Mutations at the interface of a nanobody and a Labrys glyoxalase

The target was a glyoxalase from Labrys, possibly a single domain of it: MNQAVTARLTGAIPTLASLSFEETTQFYQRLGFEVLHSDISFLLLHRDGVRVSFWLTGNRRVPQATSCWLEVTGIAALYEHFNALNIVHRKGHLEAKPWGTREFSITDCHGNLIRFAEQLQEH

The starting nanobody, numbered sequentially along its chain, was: QVQLVESGGGSVQAGGSLRLSCAASGVILSNLYGGWFRQAPGKQREFVAAIKRNGGSTYYADSVKGRFTITRDNAKNTMYLQMDSLKPEDTAVYYCNAVPSPFSEDDDEYWGQGTQVTVSS

Modelled complex:
């Protein structure tokens, strides 16, 4: 019997930058995230089986240049929730895109851009 | 210099048909994500239809599914929107759009100047 194990990738964890883990935690908890791990150099948050991590920096420009893209379902309901918190990016309100998704984006408390996308149903 | 030029708009009675064209120059449409959007006065711009770069997948807003068809003619470097069974609610300025990459939200989208479609009762 062959004992070979097929290697598979099982997920990805974006790594974003934070100026303060306390502020990042408070921001993301309003979005329904929970802390999975926190120490002086590393913060790990999760929601719905999705994990997002942060490293600590003193350079305010780093979070402003860092982003990630999260795949979601139920994007209209998610958008209504986050828009009511007044955090949706000015140019990132919910809209279908010509590459086949419906998307919106937010900017977090330190400037990281988070894009949320749901695949459109192919016709 | 990239230019998208819409044509084919006009006035039509409800139930009628129109075909919009979007002719491109300075860029090859088959290398881009192509789409149509519309905006009625005092309303937000809304998505109408999209076609992926290789012409494989098409996407439609729920309000136009079954009535509108997006196509592209690569030889003419032109994208089309066939609009059938038009309703007064379809009255808007229609814009064609072409996007090189989903990774830039701000700067590298191409837009036409728009063509008016008016559907009367």
């Amino acid at each position: 019997m062959n004992q070979a194990v097929t290697a598979r990738l099982t997920g990805a964890i974006p790594t974003l930058a934070s100026l303060s883990f306390e502020e990042t935690t408070q921001f993301y908890q309003r979005l329904g995230f929970e802390v999975l791990h926190s120490d002086i150099s590393f913060l790990l948050l999760h929601r719905d089986g999705v994990r997002v991590s942060f490293w600590l920096t003193g350079n305010r420009r780093v979070p402003q240049a860092t982003s990630c893209w999260l795949e979601v379902t139920g994007i209209a309901a998610l958008y209504e929730h986050f828009n009511a918190l007044n955090i949706v990016h000015r140019k990132g309100h919910l809209e279908a895109k010509p590459w086949g998704t419906r998307e919106f984006s937010i900017t977090d408390c330190h400037g990281n851009l988070i894009r949320f996308a749901e695949q459109l149903q192919e016709h | 210099q990239v230019q998208l030029v819409e044509s084919g708009g006009g006035s039509v009675q409800a139930g009628g048909s129109l075909r919009l064209s979007c002719a491109a120059s300075g860029v090859i449409l088959s290398n881009l994500y192509g789409g149509w959007f519309r905006q009625a006065p005092g309303k937000q711009r809304e998505f109408v239809a999209a076609i992926k770069r290789n012409g494989g997948s098409t996407y439609y807003a729920d309000s136009v599914k079954g009535r509108f068809t997006i196509t592209r003619d690569n030889a003419k470097n032109t994208m089309y929107l066939q609009m059938d069974s038009l309703k007064p609610e379809d009255t808007a300025v229609y814009y064609c759009n072409a996007v090189p990459s989903p990774f830039s939200e701000d700067d590298d989208e191409y837009w036409g100047q728009g063509t008016q479609v008016t559907v009367s009762s």

Structures and effects on binding were all computed, and none was measured.

The first round introduced Ser57→Phe in CDR2 and Pro102→Tyr in CDR3. Ser57 had hydrogen-bonded to target Glu122, while Pro102 had packed against target Trp69 and Trp99 and made a backbone hydrogen bond to Arg115. Predicted binding was greatly reduced, and no reliable complex emerged. Either aromatic ring may have been too large for its site.

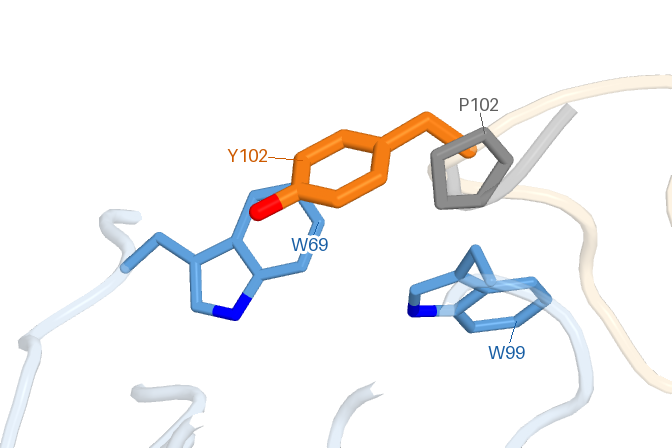
Pro102→Tyr laid onto the earlier pose near target Trp69 and Trp99, with the old side chain gray, the new one orange and target residues blue. The close-ups each come from a single predicted structure, whose polar contacts are dashed; the text counts only contacts that most of the models share.

Round two combined Gly35→Arg, Tyr59→Asn, Val99→Phe and Phe103→Ser. On the target, Gly35 had grazed Pro98, Tyr59 had covered Gly100 and Leu120 to Glu122, Val99 had met Pro98 and Trp99, and Phe103 had met Trp69. The variant was a far poorer predicted binder. Its placement was uncertain, and no single mutation could be blamed.

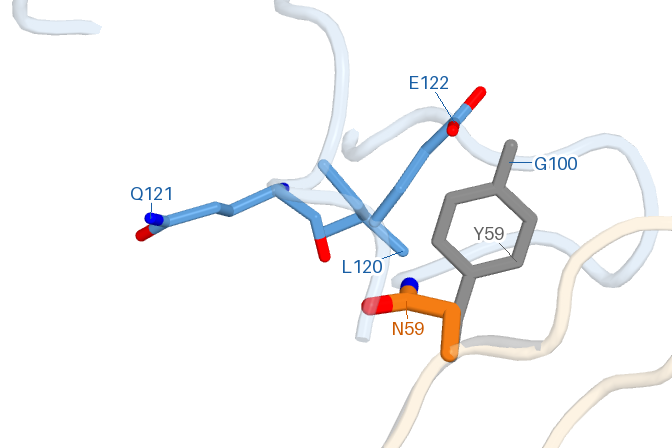
Tyr59→Asn on the earlier pose, with target Gly100, Leu120, Gln121 and Glu122.

Tyr33→Ser, Ala50→Arg, Ile51→Thr and Thr58→Ile followed. Tyr33 had rested on target Pro98 and Trp99, Ala50 and more faintly Ile51 had touched Pro98, and Thr58 had shared a backbone hydrogen bond with target His123. The set was predicted to be strongly deleterious. No dependable pose was found, perhaps because arginine could not fit where alanine had met the proline.

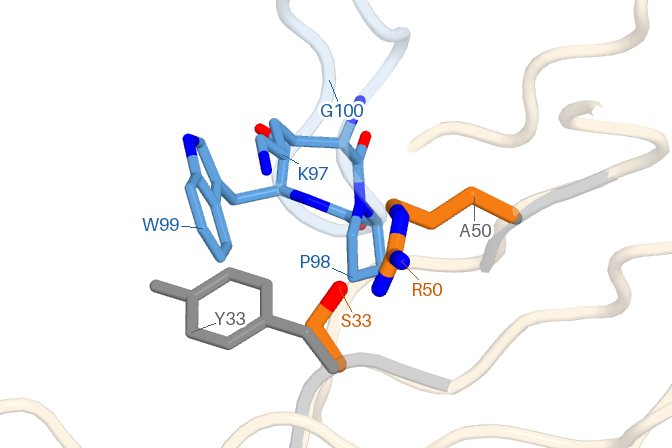
Ala50→Arg and Tyr33→Ser on the earlier pose, beside target Lys97 to Gly100.

Round four paired Gly34→Met, at a CDR1 position that brushed target Pro98, with Ser57→Gly, which removed the hydroxyl bonded to target Glu122. Predicted binding was improved, and the variant became the baseline. Met34 and Gly57 made only slight contact, but binder Lys52 now formed a salt bridge with Glu122. Binder Phe103 also reached target Arg115, while Val99 left target Pro98. Removing the serine may have opened the glutamate to a charged partner, although a contribution from Met34 could not be excluded.

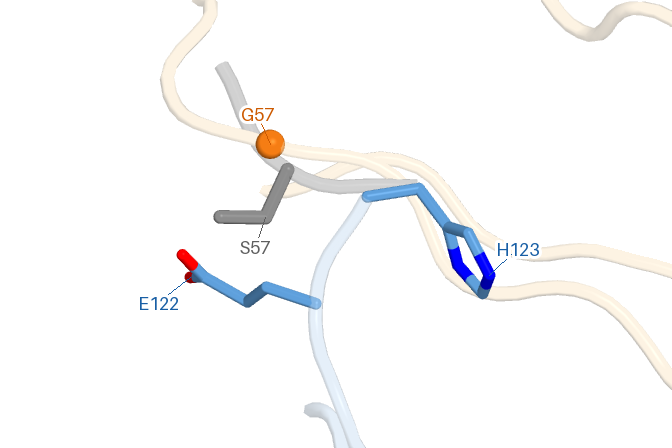
Ser57→Gly beside target Glu122 and His123.

Next came Ala50→Gly and Pro100→Arg. The alanine had packed on target Pro98, whereas the CDR3 proline had no lasting contact. This design was expected to be a stronger binder and was carried forward. Gly50 only skimmed Pro98, and Arg100 found no steady partner. Binder Phe47 shifted from target Leu120 to Lys97, and binder Lys52 exchanged Glu122 for packing on target Trp99. The missing methyl possibly let the target loop settle differently, but the contacts gave no clear explanation.

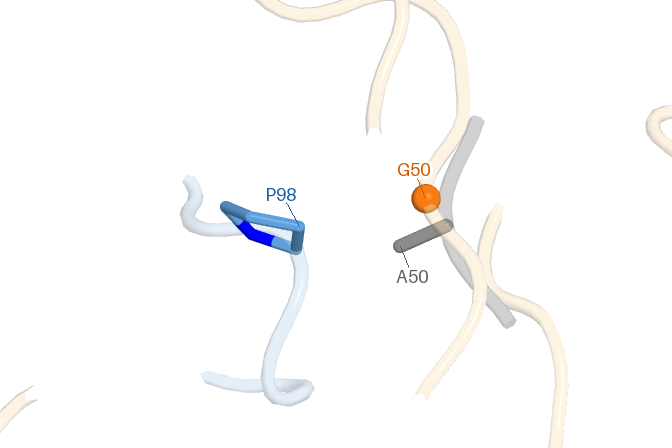
Ala50→Gly next to target Pro98.

Round six tested Tyr33→Lys, Gly35→Arg, Tyr59→Ser and Ser104→Asp. Tyr33 and, marginally, Gly35 had faced target Pro98, with Tyr33 also on Trp99. Tyr59 had spanned target Gly100 and Leu120 to Glu122, and Ser104 had no stable partner. Predicted binding fell sharply, leaving no credible pose. Two positive charges beside the nonpolar proline and tryptophan were a plausible cause.

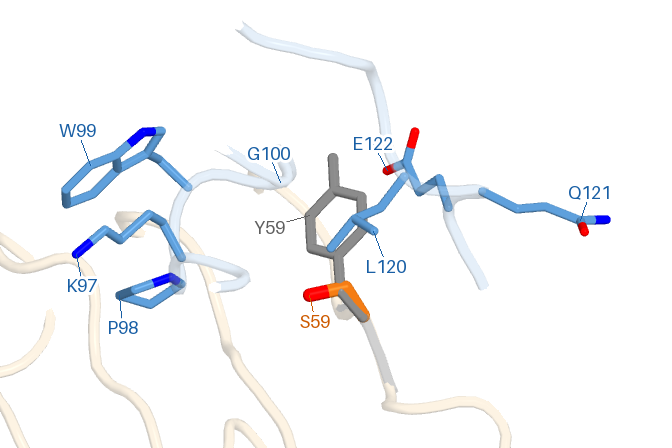
Tyr59→Ser on the earlier pose, with target Lys97 to Gly100 and Leu120 to Glu122.

Ile28→Thr in CDR1 and Glu105→Lys in CDR3 altered two residues without persistent target contacts. The pair was predicted to be neutral, and the baseline was retained. Neither new side chain engaged the target, which probably explained why even a charge reversal mattered so little.

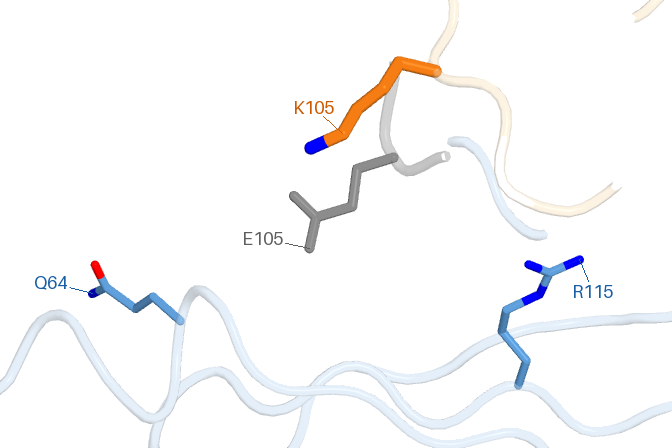
Glu105→Lys with target Gln64 and Arg115.

Round eight brought together Ile28→Thr, Arg53→Lys, Gly57→Lys and Tyr59→Ser. The first two positions had no steady contacts, Gly57 had grazed target Glu122, and Tyr59 still lay across target Gly100 and Leu120 to Glu122. The result was a better predicted binder, and all four mutations entered the baseline. Ser59 packed only on Leu120, and Lys57 lightly touched Glu122 and His123. Binder Lys52 regained its salt bridge to Glu122, and framework Lys65 hydrogen-bonded to target Gln121. A smaller residue at 59 may have given these lysines access to the target's polar tail, though no mutation was tested alone.

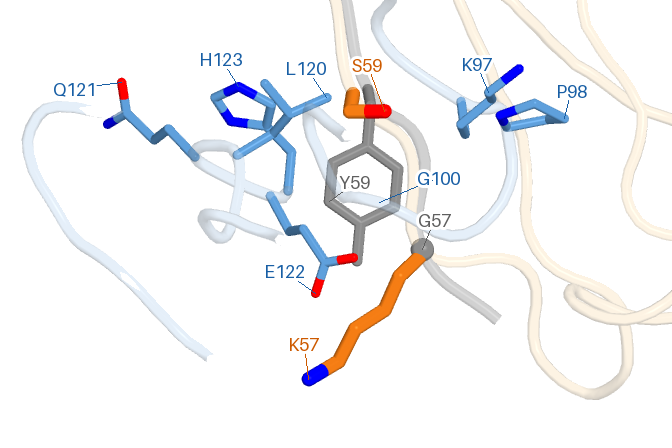
Tyr59→Ser and Gly57→Lys near target Leu120, Gln121, Glu122 and His123.

The ninth round made Tyr33→Val and Asn97→Met. The tyrosine had packed on target Pro98 and Trp99, and the asparagine had scarcely reached Pro98. Predicted binding was reduced. Val33 kept both partners, and binder Met97, Phe37 and Phe47 all packed on Pro98. More contacts were thus no guarantee of a gain, possibly because valine could not replace the broad face of an aromatic ring.

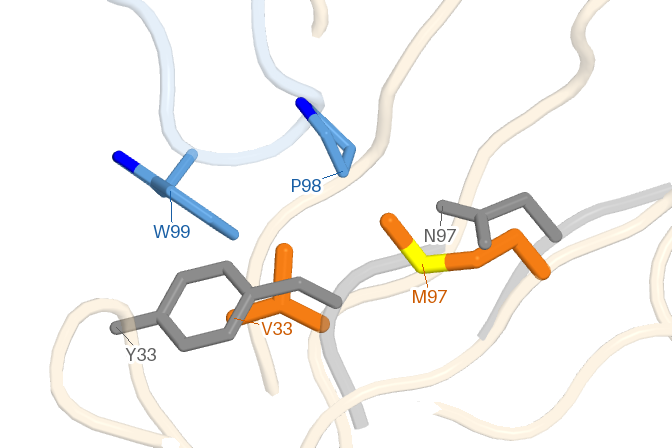
Tyr33→Val and Asn97→Met against target Pro98 and Trp99.

Gly50→Arg, Pro102→Lys, Phe103→Gln and Asp106→Trp were then applied. Gly50 had bordered target Pro98, Pro102 and Phe103 had together engaged target Trp69, Trp99 and Arg115, and Asp106 by now formed a salt bridge with target Lys91. A much weaker binder was expected, and the complex could not be modelled with confidence. The likely costs included lost nonpolar packing, a lost ion pair and crowding at position 50.

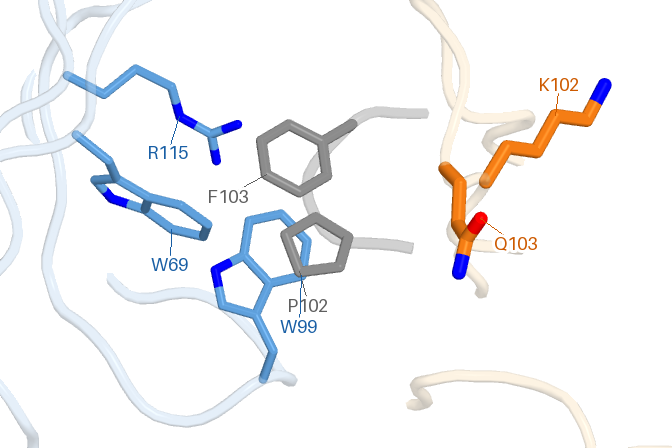
Pro102→Lys and Phe103→Gln on the earlier pose, with target Trp69, Trp99 and Arg115.

Round eleven enlarged two CDR3 residues through Val99→Leu and Phe103→Trp. The valine had contacted target Trp99, and the phenylalanine target Trp69 and Arg115. These mutations were predicted to be highly deleterious. Leu99 kept its partner and binder Phe37 gained target Pro98, but Trp103 lost Trp69 and hardly met Arg115. The indole seemed too large to sit as the phenyl ring had, although the leucine may have contributed.

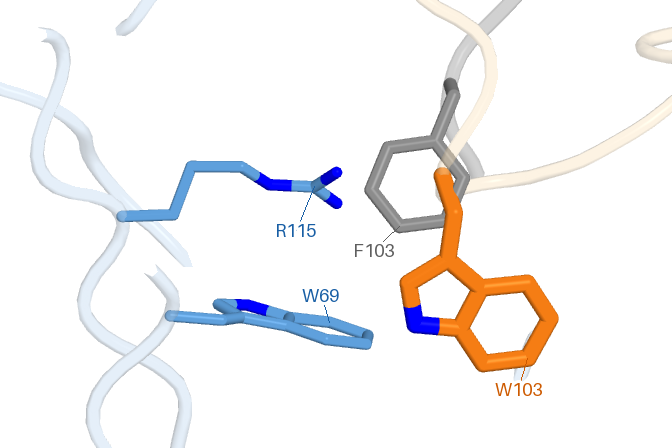
Phe103→Trp near target Trp69 and Arg115.

The twelfth round comprised Ile51→Ser, Thr58→Ser, Ser101→Tyr and Pro102→Leu. Ile51 and Ser101 had brushed target Pro98 and Trp99, respectively, Thr58 had bonded to the target His123 backbone, and Pro102 had met both target tryptophans and Arg115. Predicted binding was severely reduced, with no trustworthy pose. Leucine preserved the nonpolar character of position 102, but perhaps not the loop shape imposed by proline.

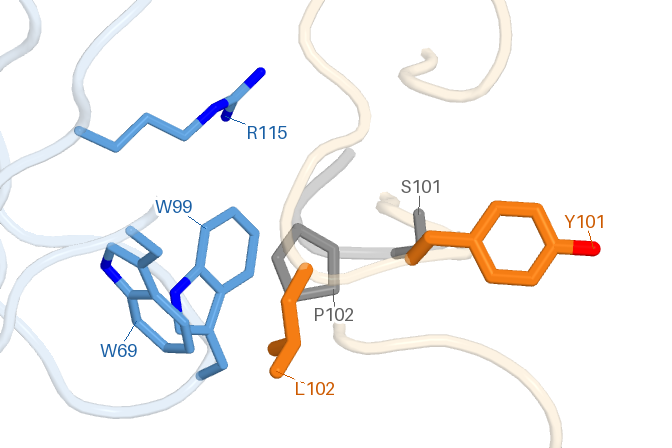
Pro102→Leu and Ser101→Tyr with target Trp69, Trp99 and Arg115.

Tyr33→Glu and Thr58→Gly changed the ring lying on target Pro98 and Trp99 and the residue paired with target His123. This was a much poorer predicted binder, without a well-defined pose. A carboxylate probably suited the nonpolar patch badly, and glycine may have loosened the backbone that held His123.

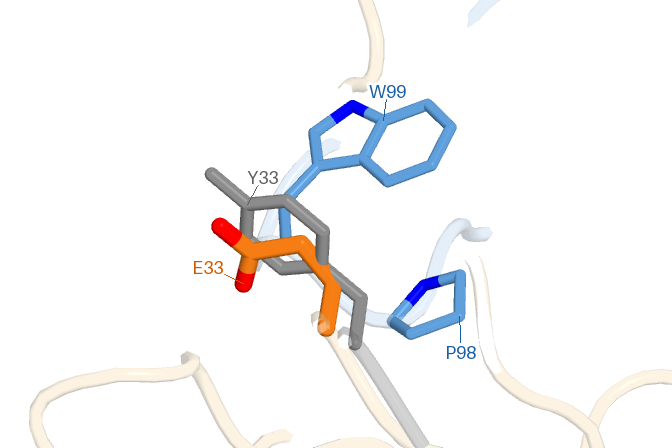
Tyr33→Glu beside target Pro98 and Trp99.

Round fourteen introduced Gly35→Val, Lys57→Pro, Asn97→Gly and Pro102→Thr. Positions 35 and 97 had lightly touched target Pro98, and Lys57 had skimmed target Glu122 and His123. Pro102 had engaged target Trp69, Trp99 and Arg115. Predicted binding dropped steeply, and no convincing complex remained. Every mutation added or removed a glycine or proline, so a distorted backbone was a reasonable suspicion.

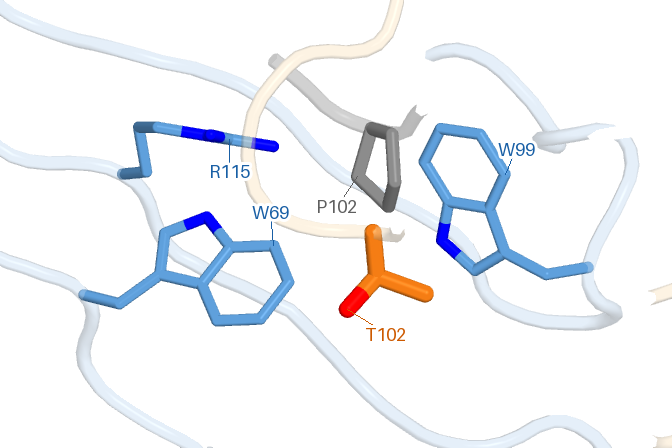
Pro102→Thr with target Trp69, Trp99 and Arg115.

Met34→Tyr, Thr58→Tyr, Ser59→Leu and Pro102→Phe were examined next. On the target, the original residues had respectively grazed Pro98, bonded to His123, packed on Leu120 and met both tryptophans and Arg115. The variant was expected to be a far weaker binder. It could not be placed reliably, and the added bulk may have obstructed several sites at once.

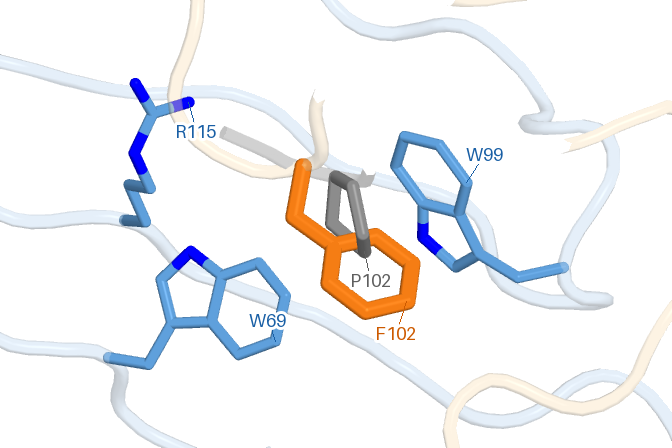
Pro102→Phe near target Trp69, Trp99 and Arg115.

Round sixteen combined Met34→Leu with three reversions, Gly50→Ala, Lys57→Ser and Ser59→Tyr. Positions 34 and 50 had bordered target Pro98, Lys57 had brushed target Glu122 and His123, and Ser59 had met target Leu120. The combination was predicted to be deleterious. The restored residues recovered their starting contacts, and Leu34 remained peripheral. However, binder Lys52 lost target Trp99 and Glu122, and binder Lys65 lost target Gln121, suggesting that the lysine interactions were worth more than those that displaced them.

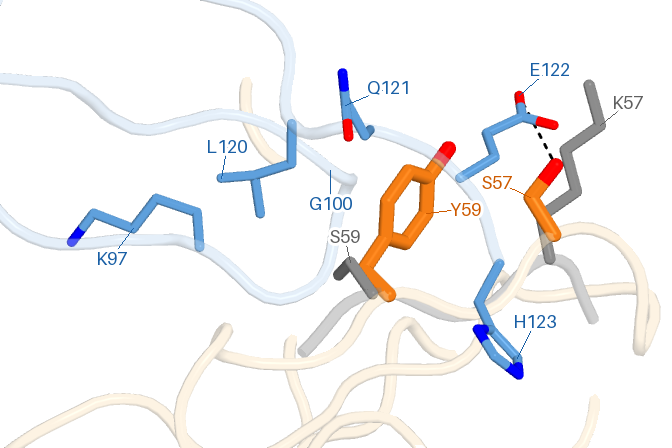
Ser59→Tyr and Lys57→Ser with target Lys97, Gly100 and Leu120 to His123.

Ile51→Phe and Ser59→Ile replaced a residue at the edge of target Pro98 and one packed on target Leu120. Predicted binding was greatly reduced. Phe51 stayed marginal, and Ile59 met target Gly100 instead of Leu120. The hydrogen bonds from binder Thr58 to His123 and from Lys65 to Gln121 both disappeared, as though the larger side chains had pushed the target's tail out of position.

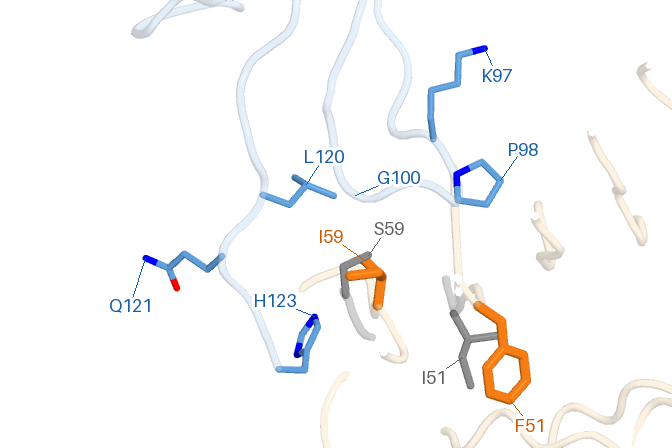
Ser59→Ile and Ile51→Phe with target Lys97, Pro98, Gly100, Leu120, Gln121 and His123.

Round eighteen made Tyr33→Ser and Ile51→Leu, where the tyrosine had covered target Pro98 and Trp99 and the isoleucine had just reached Pro98. The outcome was a poorer predicted binder. Ser33 and Leu51 kept the same partners, binder Phe37 gained Pro98, and binder Lys52 and Lys57 packed on target Glu122. These additions apparently did not compensate for the missing ring.

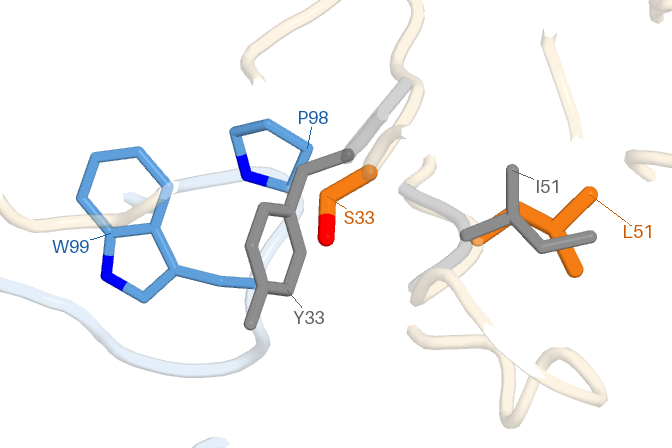
Tyr33→Ser and Ile51→Leu beside target Pro98 and Trp99.

The best design overall was the baseline from round eight, carrying Ile28→Thr, Gly34→Met, Ala50→Gly, Arg53→Lys, Ser57→Lys, Tyr59→Ser and Pro100→Arg. It was a far better predicted binder than the starting nanobody, although its interface was modelled with only moderate confidence. Its sequence was: QVQLVESGGGSVQAGGSLRLSCAASGVTLSNLYMGWFRQAPGKQREFVAGIKKNGGKTSYADSVKGRFTITRDNAKNTMYLQMDSLKPEDTAVYYCNAVRSPFSEDDDEYWGQGTQVTVSS

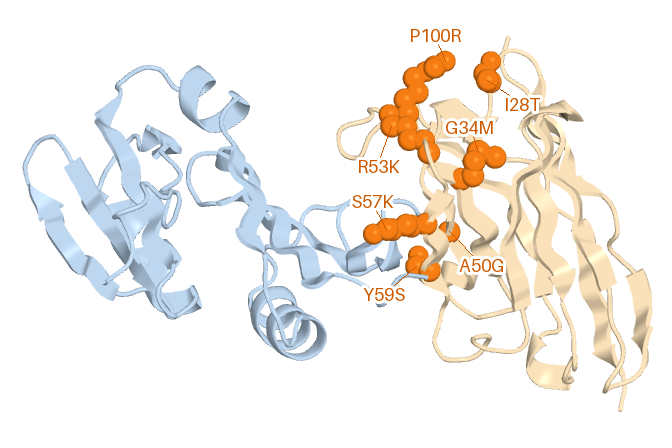
The final complex, with the target pale blue, the binder pale orange and side chains that differ from the start as orange spheres.

The predictions favored nonpolar packing around target Pro98, Trp99 and Trp69, supplied by an aromatic Tyr33, a compact Val99, Pro102 and Phe103, with glycine leaving room at binder position 50. Every variant that replaced Tyr33, Pro102 or Phe103 fared worse, though always alongside other mutations. The framework contributed throughout, with Phe37 and Arg45 on target Glu95 and Phe47 on target Ala96, Lys97 and Leu120.

At the target's tail, the predictions favored a small Ser59, an intact backbone bond from Thr58 to His123, Tyr60 against that histidine, and Lys52 and Lys65 free to reach Glu122 and Gln121. Elsewhere, acidic Asp106 complemented target Lys91. They argued against charge at binder positions 33, 35 and 50, greater bulk at 59 or within the CDR3 segment from 99 to 103, and any loss of the proline at 102.